# Reading a nanobody interface on a helicase associated domain

The starting design is a 122-residue nanobody modelled against a helicase associated domain protein from Streptomyces, possibly just one domain of it.

Target sequence: MQLLELFLHRHGRAPTARETLRVDGDTVQIGAWLAKARTKHRADGLPDEHASLVAALFDGDWTNDTAQPVALV

Starting nanobody: QVQLQESGGGLVQPGGSLRLSCSASGSSISNALMGWYRQALGKQRELVANILSTGRTLYIDSVKGRFTISRDNAKNMVYLQMNSLKPEDTAVYFCNALYESATTPGDYRSYWGQGTQVTVSS

A model of the two together, with the target as the first chain:
Amino acid sequence: MQLLELFLHRHGRAPTARETLRVDGDTVQIGAWLAKARTKHRADGLPDEHASLVAALFDGDWTNDTAQPVALV
Amino acid sequence: QVQLQESGGGLVQPGGSLRLSCSASGSSISNALMGWYRQALGKQRELVANILSTGRTLYIDSVKGRFTISRDNAKNMVYLQMNSLKPEDTAVYFCNALYESATTPGDYRSYWGQGTQVTVSS
């Protein structure tokens, strides 16, 4: 969650499915995670708390591959 | 590297308030993503709130409207004001700092405090 927030802040866009971050030497598949979360949500398989946290980071429907992050000024 | 020390925990009645403080030493927090996490007995640690270097905040739904995260970069401090406390807020609260590497974008280091106990008991 915090890593997705950092990516959106740093880049001003959602990560692609292949994009990663590293934390304490470990590779985090942030792009793959978001892609899986979108798929799970479309199938009603994502817990409401997770869906609400992700939704807070985007303007509009966050499950859309073209979703833009909220302005970070 | 940075060391984080939480303070301000304690025992409080439901509906009460506490203010947690996180003191950072060793590095400035000005460019770090700062956060508060909590861990209740027998549960996994969960995000409570975080605050970007720009001051943008994020809260979990169960604390929205009751908790306020803030930062004072000049004092190297982060705070969590907790109002309208409920028994379900009982946990150890941890301060977290996440720093991006200056030389390798997308590479982060994570630092944690030792935690402060908050107990909300009727």
């Amino acid at each position: 969650m915090q890593l997705l927030e950092l990516f959106l802040h740093r880049h001003g866009r959602a990560p692609t499915a292949r994009e990663t971050l590293r934390v304490d030497g470990d590779t985090v598949q942030i792009g793959a995670w978001l892609a899986k979360a979108r798929t799970k949500h479309r199938a009603d398989g994502l817990p409401d708390e997770h869906a609400s946290l992700v939704a807070a980071l985007f303007d509009g429907d966050w499950t859309n591959d073209t979703a833009q992050p909220v302005a970070l000024v | 590297q940075v060391q984080l020390q939480e303070s301000g925990g304690g025992l409080v009645q439901p509906g009460g308030s506490l203010r947690l403080s996180c003191s950072a030493s060793g590095s400035s927090i000005s460019n770090a993503l700062m956060g508060w996490y909590r861990q209740a007995l027998g549960k996994q640690r969960e995000l409570v709130a975080n605050i970007l270097s720009t001051g943008r905040t994020l809260y979990i739904d169960s604390v929205k409207g009751r908790f306020t995260i803030s930062r004072d970069n000049a004092k190297n401090m982060v705070y969590l004001q907790m109002n309208s406390l409920k028994p379900e807020d009982t946990a150890v609260y941890f301060c977290n700092a996440l720093y991006e590497s200056a030389t390798t974008p997308g590479d982060y280091r994570s630092y944690w405090g030792q935690g402060t106990q908050v107990t909300v008991s009727s």

Numbering runs sequentially along each chain, without an antibody scheme. The structures and binding outcomes here are all predictions, with no measured affinities behind them.

The nanobody sits across the target's first helix, with all three CDR loops contributing to a surface that meets target Q2, E5, L6, H9 and R10. On one side, CDR3 pairs backbone to backbone with the target's strand edge at R22 and D24. On the other, CDR2 and the nearby framework reach a second helix, around target L53 and L57, and the target's C-terminal tail.

Each mutant is made from, and compared with, the best design so far, called the parent sequence.

## The helical face

The first substitution is E100→R in CDR3, where the glutamate lies against target R10 and forms a salt bridge with it. The mutant is a poorer predicted binder, with no reliable placement on the target. The likely reason is that an attractive pair has become two positive charges facing each other.

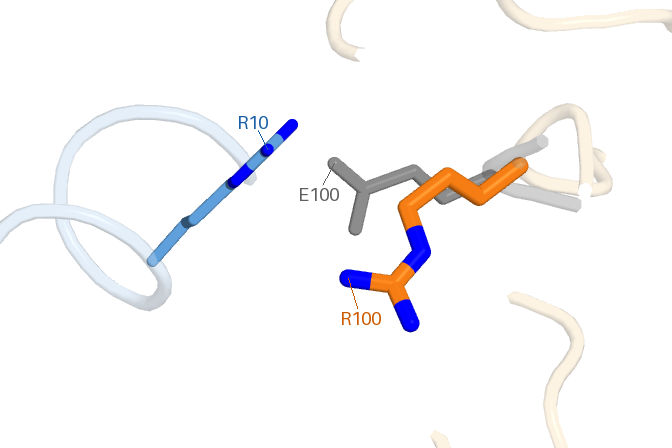
E100→R near target R10, with the old side chain in gray, the new one in orange and the target in blue. These views use one predicted model apiece and draw its polar contacts as dashes; the text goes by what most predictions agree on, which may be fewer bonds.

N50→L replaces a CDR2 asparagine that hydrogen bonds to target E5. This gives a poorer predicted binder whose position is uncertain. Leucine is similar in size, but its side chain cannot donate a hydrogen bond, so it probably leaves the target's carboxylate short of a partner.

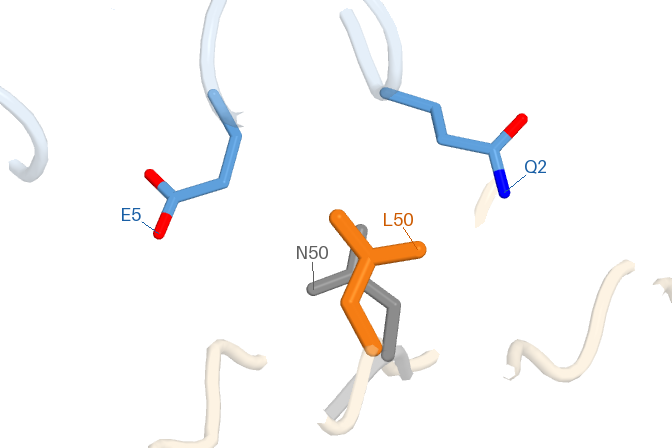
N50→L beside target Q2 and E5.

Binder L58 rests against target M1, E5 and L57, and L58→K gives it a positive charge. Predicted binding is poorer, and no dependable complex emerges. Although lysine could in principle pair with target E5, burying its charge among mostly nonpolar neighbours may cost more than that would return.

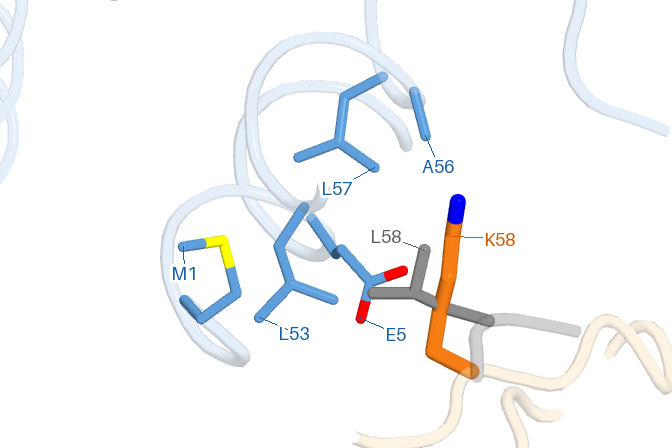
L58→K among target M1, E5, L53, A56 and L57.

## CDR3 between helix and strand

Y108→M changes a tyrosine that touches target L6, L21 and V23 while its backbone pairs with target R22 and D24. The result is a poorer predicted binder that cannot be placed with confidence. A flexible methionine may fill the space between helix and strand less well than a flat ring.

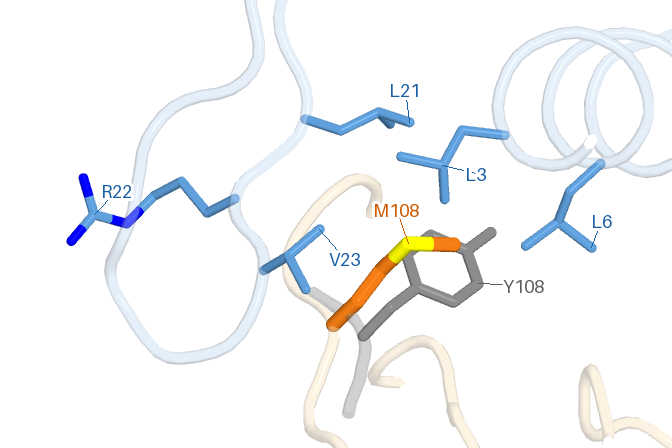
Y108→M with target L3, L6, L21, R22 and V23.

Nearby, S110→L alters a residue whose contact is a backbone hydrogen bond to target D24. The mutant is a better predicted binder and becomes the parent sequence. Leucine keeps that bond and reaches target V23, which binder Y108 gives up. Binder Y37 and N50 also settle against target Q2, and L47 replaces L58 against target M1. The gain could come from the new nonpolar contact or from this wider adjustment.

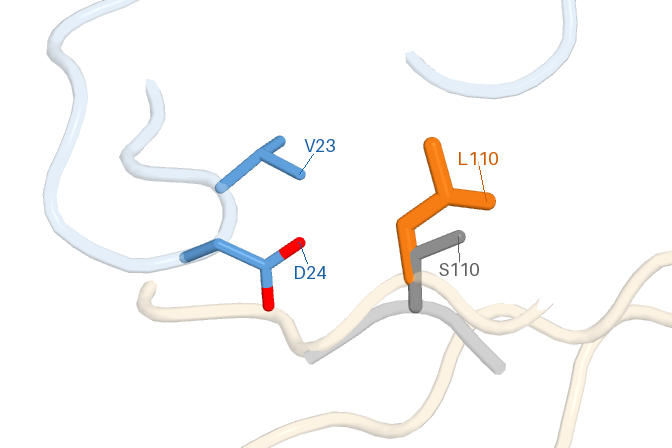
S110→L next to target V23 and D24.

At the base of CDR3, N96 hydrogen bonds to target Q2. With N96→T, the nanobody is a poorer predicted binder and has no clear docking position. Threonine is still polar, but its shorter, branched side chain may not reach the glutamine.

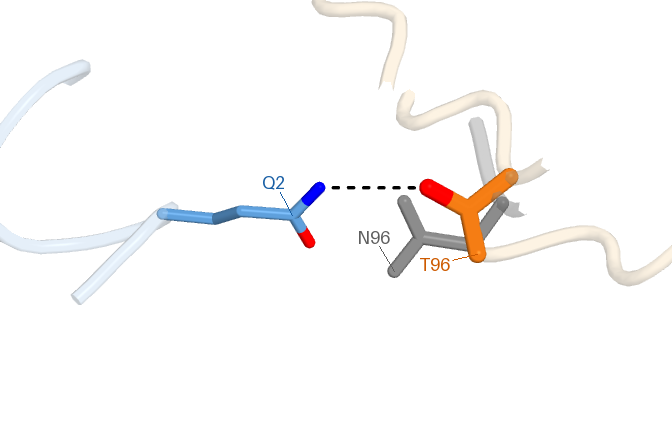
N96→T facing target Q2.

The next mutant combines G35→A, L98→Y and D107→E. In the parent sequence, G35 grazes target Q2, L98 contacts target Q2, L3 and L6, and D107 forms a salt bridge with target R22. Together they make a better predicted binder, and all three are carried forward. Y98 keeps the helix contacts and extends to target V23, while A35 and E107 behave much like their predecessors. A ring spanning helix and strand is a plausible benefit, though no single substitution can take the credit.

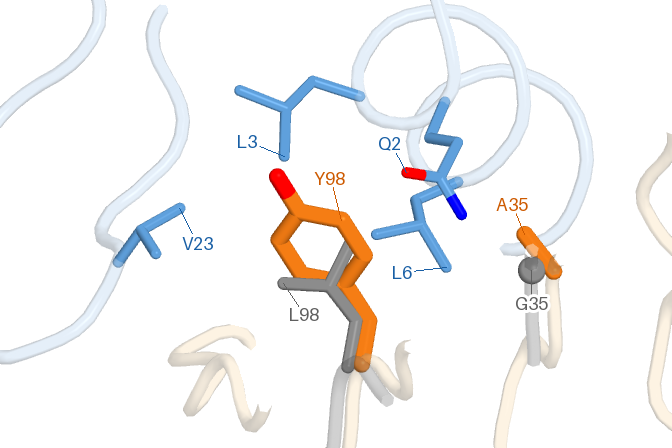
L98→Y and G35→A with target Q2, L3, L6 and V23.

L110→G removes the leucine side chain, at a position now engaged only through its backbone bond to target D24. Predicted binding is about the same, so the parent sequence keeps leucine. Glycine preserves the bond, suggesting that the side chain matters little here, perhaps because binder Y98 now covers target V23.

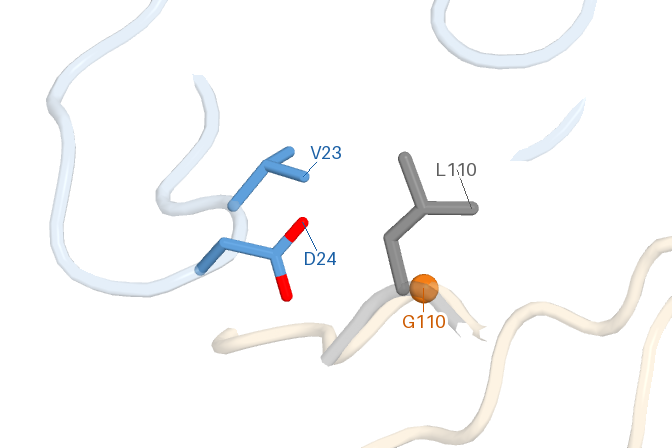
L110→G beside target V23 and D24.

## CDR1 and CDR2, from helix to tail

L52→F enlarges a CDR2 residue lying against target E5, H9 and L72. This mutant is a poorer predicted binder. The ring touches target E5, L6 and H9 but leaves L72, whose backbone gains a hydrogen bond from binder T54. Extra nonpolar bulk may suit this partly polar spot badly, though the contacts alone do not settle it.

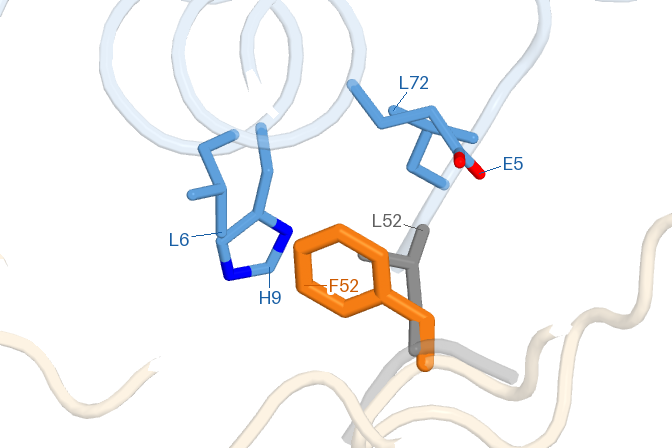
L52→F among target E5, L6, H9 and L72.

L33→F, A35→D and E100→K arrive together. L33 sits against target Q2 and L6, A35 brushes Q2, and E100 pairs with target R10. The combination is a far poorer predicted binder, without a trustworthy bound structure. Lysine repeats the earlier charge reversal, while phenylalanine may crowd the helix and aspartate may bury a charge. Their effects cannot be separated.

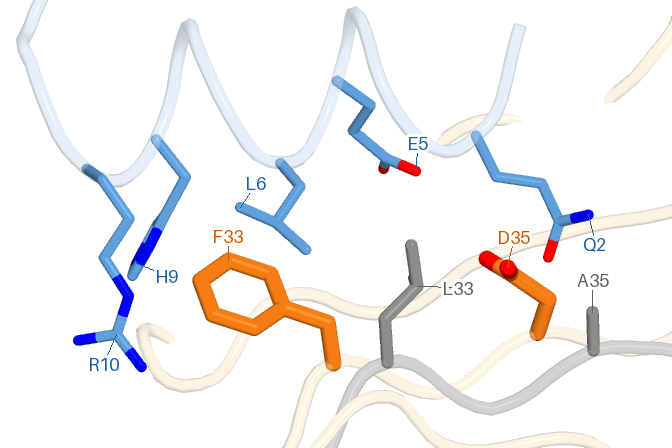
L33→F and A35→D with target Q2, E5, L6, H9 and R10.

Another mutant carries N50→R, L58→M and L110→D. The old residues supply, respectively, a hydrogen bond to target E5, contact with target M1 and L53, and the backbone bond to target D24. Predicted binding is far poorer, and the arrangement of the complex is unresolved. Arginine might be too long for the asparagine's space despite its complementary charge, but either companion could also be responsible.

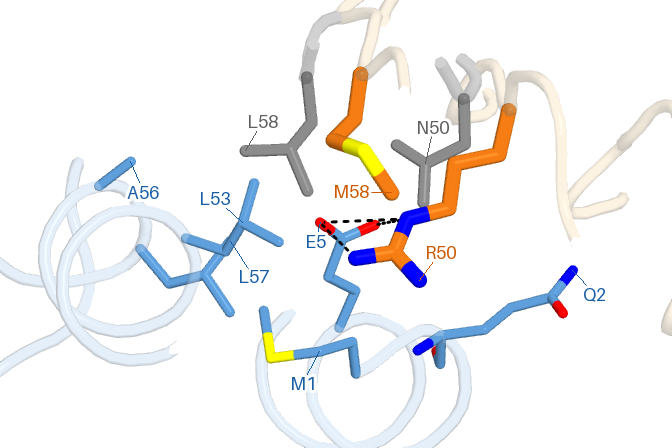
L58→M and N50→R near target M1, Q2, E5, L53 and L57.

L52→N puts a small polar side chain in place of the leucine touching target E5, H9 and L72. It yields a far better predicted binder, the new parent sequence. Asparagine trades those contacts for a hydrogen bond to the backbone of target L72, and binder T54 bonds there too. Binder N50 adds a hydrogen bond to target Q2, and L33 reaches target E5. Since the T54 bond also appears with phenylalanine, the asparagine's own fit to the tail is the likelier explanation.

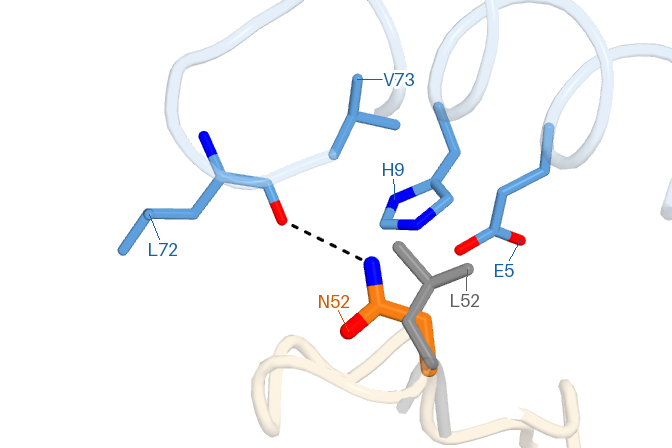
L52→N with target E5, H9, L72 and V73.

## The strand edge and the neighbouring helix

L33→I, A35→N and Y108→R change residues around the first helix. L33 covers target Q2, E5 and L6, A35 skims Q2, and Y108 touches L6 while pairing with the target strand. This is a far poorer predicted binder, with no convincing placement. Reshaping one nonpolar neighbour of target L6 and charging another may spoil the fit, though the individual costs are unknown.

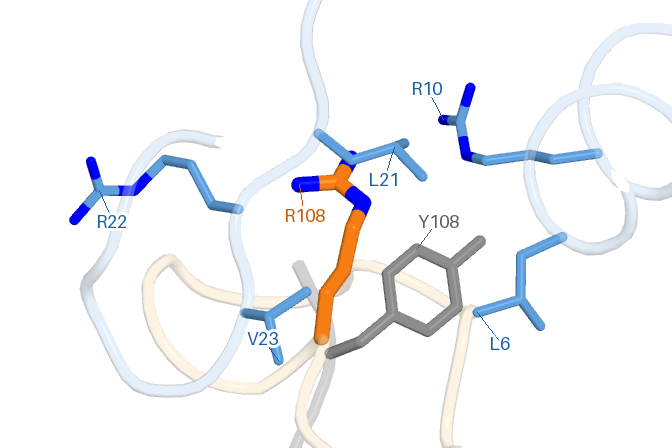
Y108→R, laid onto the earlier design's pose, with target L6, R10, L21, R22 and V23.

Binder E107 lies along target R22 and forms a salt bridge with it. E107→Y makes the nanobody a poorer predicted binder. Tyrosine still touches the arginine and hydrogen bonds to it, which suggests that the negative charge supplies something a neutral partner cannot.

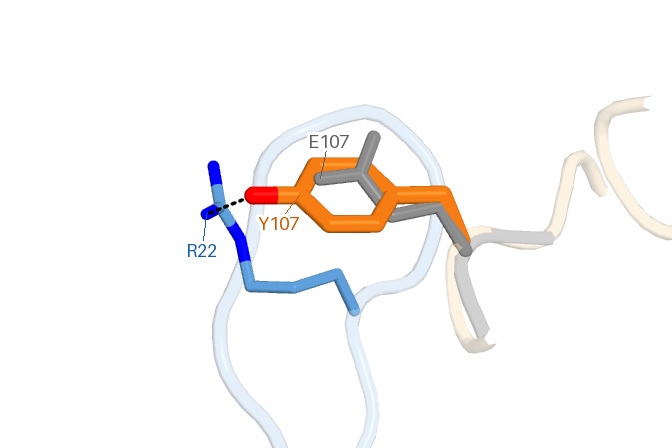
E107→Y beside target R22.

R109→Q neutralizes an arginine that forms a salt bridge with target D24 in the starting design but only grazes it in the parent sequence. The mutant is a comparable predicted binder and is not carried forward. Glutamine makes equally faint contact, so this charge probably contributes little.

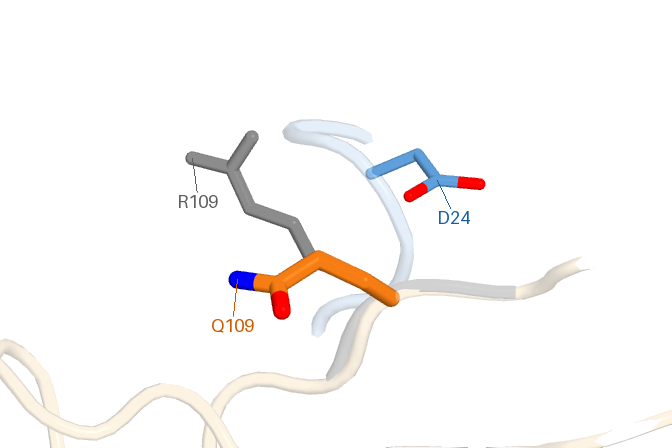
R109→Q near target D24.

P105→W, G106→Y and Y108→V remodel CDR3. P105 and G106 lightly touch target R10, with G106 also brushing target L21 and R22, while Y108 meets target L6 and the strand backbone. The outcome is a far poorer predicted binder. W105 finds no lasting contact, Y106 gains target L21 and a backbone bond to R22, and V108 keeps the tyrosine's contacts and adds target V23. Across the interface, however, binder N52, T54 and R56 all lose target L72. The altered loop may shift the nanobody away from the tail.

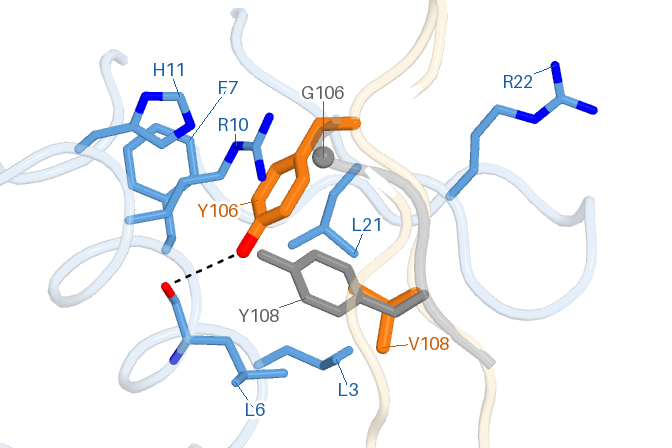
Y108→V and G106→Y with target residues including L6, R10, L21 and R22.

A35→G, Y98→L and L110→S restore starting residues. A35 lies just within reach of target Q2, Y98 spans target Q2, L3, L6 and V23, and L110 has its backbone bond to target D24. Reverting them produces a far poorer predicted binder. Serine keeps the bond, but G35 has no stable contact and L98 misses target L3 and V23. Binder N50 also loses its bond to target Q2. This fits a bridging role for Y98 without isolating it.

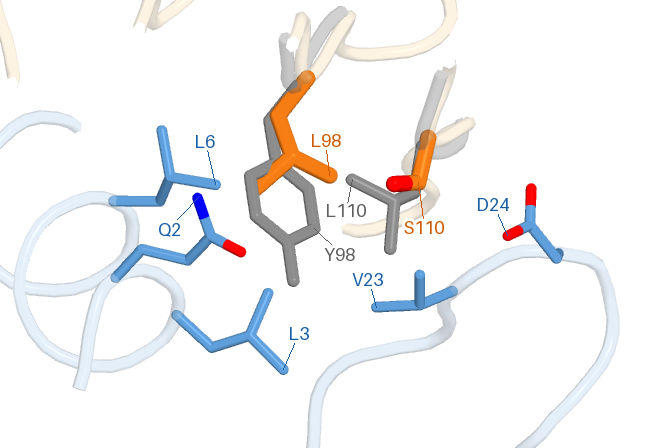
Y98→L and L110→S with target Q2, L3, L6, V23 and D24.

Y108→W places a larger ring where tyrosine touches target L6 and pairs with the backbone of target R22 and D24. Predicted binding is far poorer. Tryptophan retains those contacts, but binder Y98 loses target V23. The larger ring may disturb its neighbour, although so small a change in contacts does not fully explain the drop.

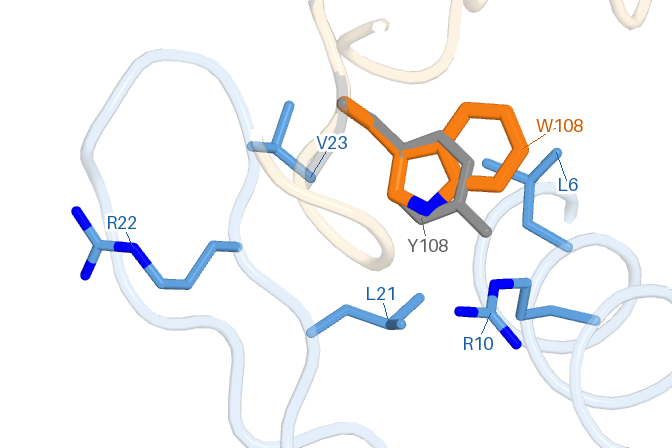
Y108→W among target L6, R10, L21, R22 and V23.

L33→Y, Y108→G and L110→F redistribute aromatic bulk. L33 lies on target Q2, E5 and L6, Y108 meets L6 and the strand, and L110 bonds to target D24. The mutant is a far poorer predicted binder, and its position cannot be established. Glycine probably leaves a gap and loosens CDR3, while the new rings may crowd their surroundings.

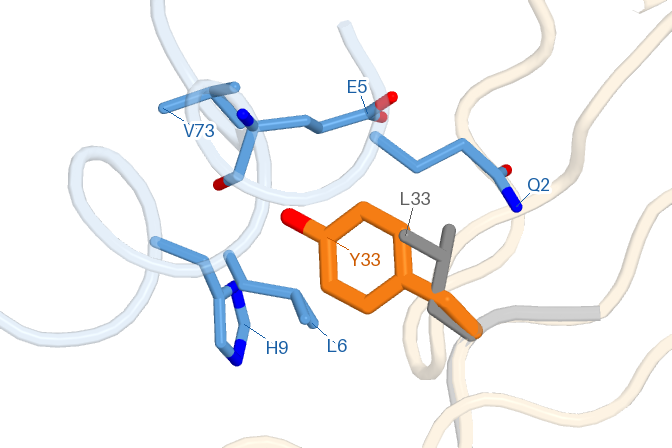
L33→Y, laid onto the earlier design's pose, with target Q2, E5, L6, H9 and V73.

## The whole interface

The best design overall carries G35→A, L52→N, L98→Y, D107→E and S110→L. It is a far better predicted binder than the starting nanobody, and its interface is modelled with confidence.

Final sequence: QVQLQESGGGLVQPGGSLRLSCSASGSSISNALMAWYRQALGKQRELVANINSTGRTLYIDSVKGRFTISRDNAKNMVYLQMNSLKPEDTAVYFCNAYYESATTPGEYRLYWGQGTQVTVSS

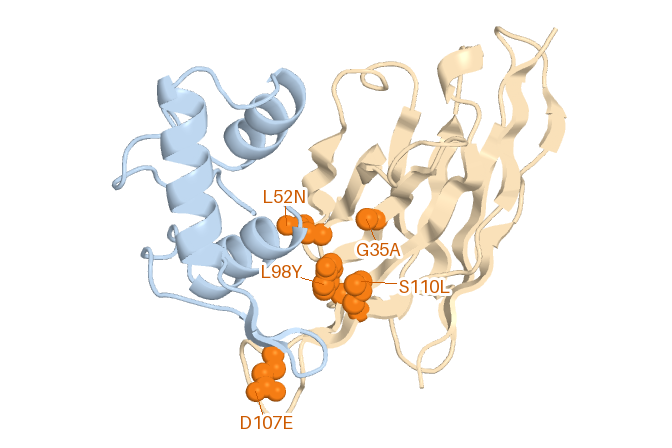
The final complex, with the target in pale blue, the binder in pale orange and side chains that differ from the start as orange spheres.

On the target's first helix, the predictions favor hydrogen-bonding partners for Q2 and E5, supplied by binder Y37, N50 and N96. They also favor nonpolar cover for target L6 from binder L33, Y98 and Y108, with Y98 reaching across to target V23. Acidic side chains at binder positions 100 and 107 suit target R10 and R22. At the tail, a small polar asparagine at binder position 52 suits the backbone of target L72, while binder L58 gives the second helix a nonpolar partner.

Along the strand edge, the favored designs keep CDR3's backbone pairing and the tyrosine at 108, with some latitude at binder positions 109 and 110. The predictions argue against positive charge at binder positions 58 or 100, giving up the amides at 50 or 96, a bulky ring at 52, and even an aromatic replacement such as tryptophan at 108.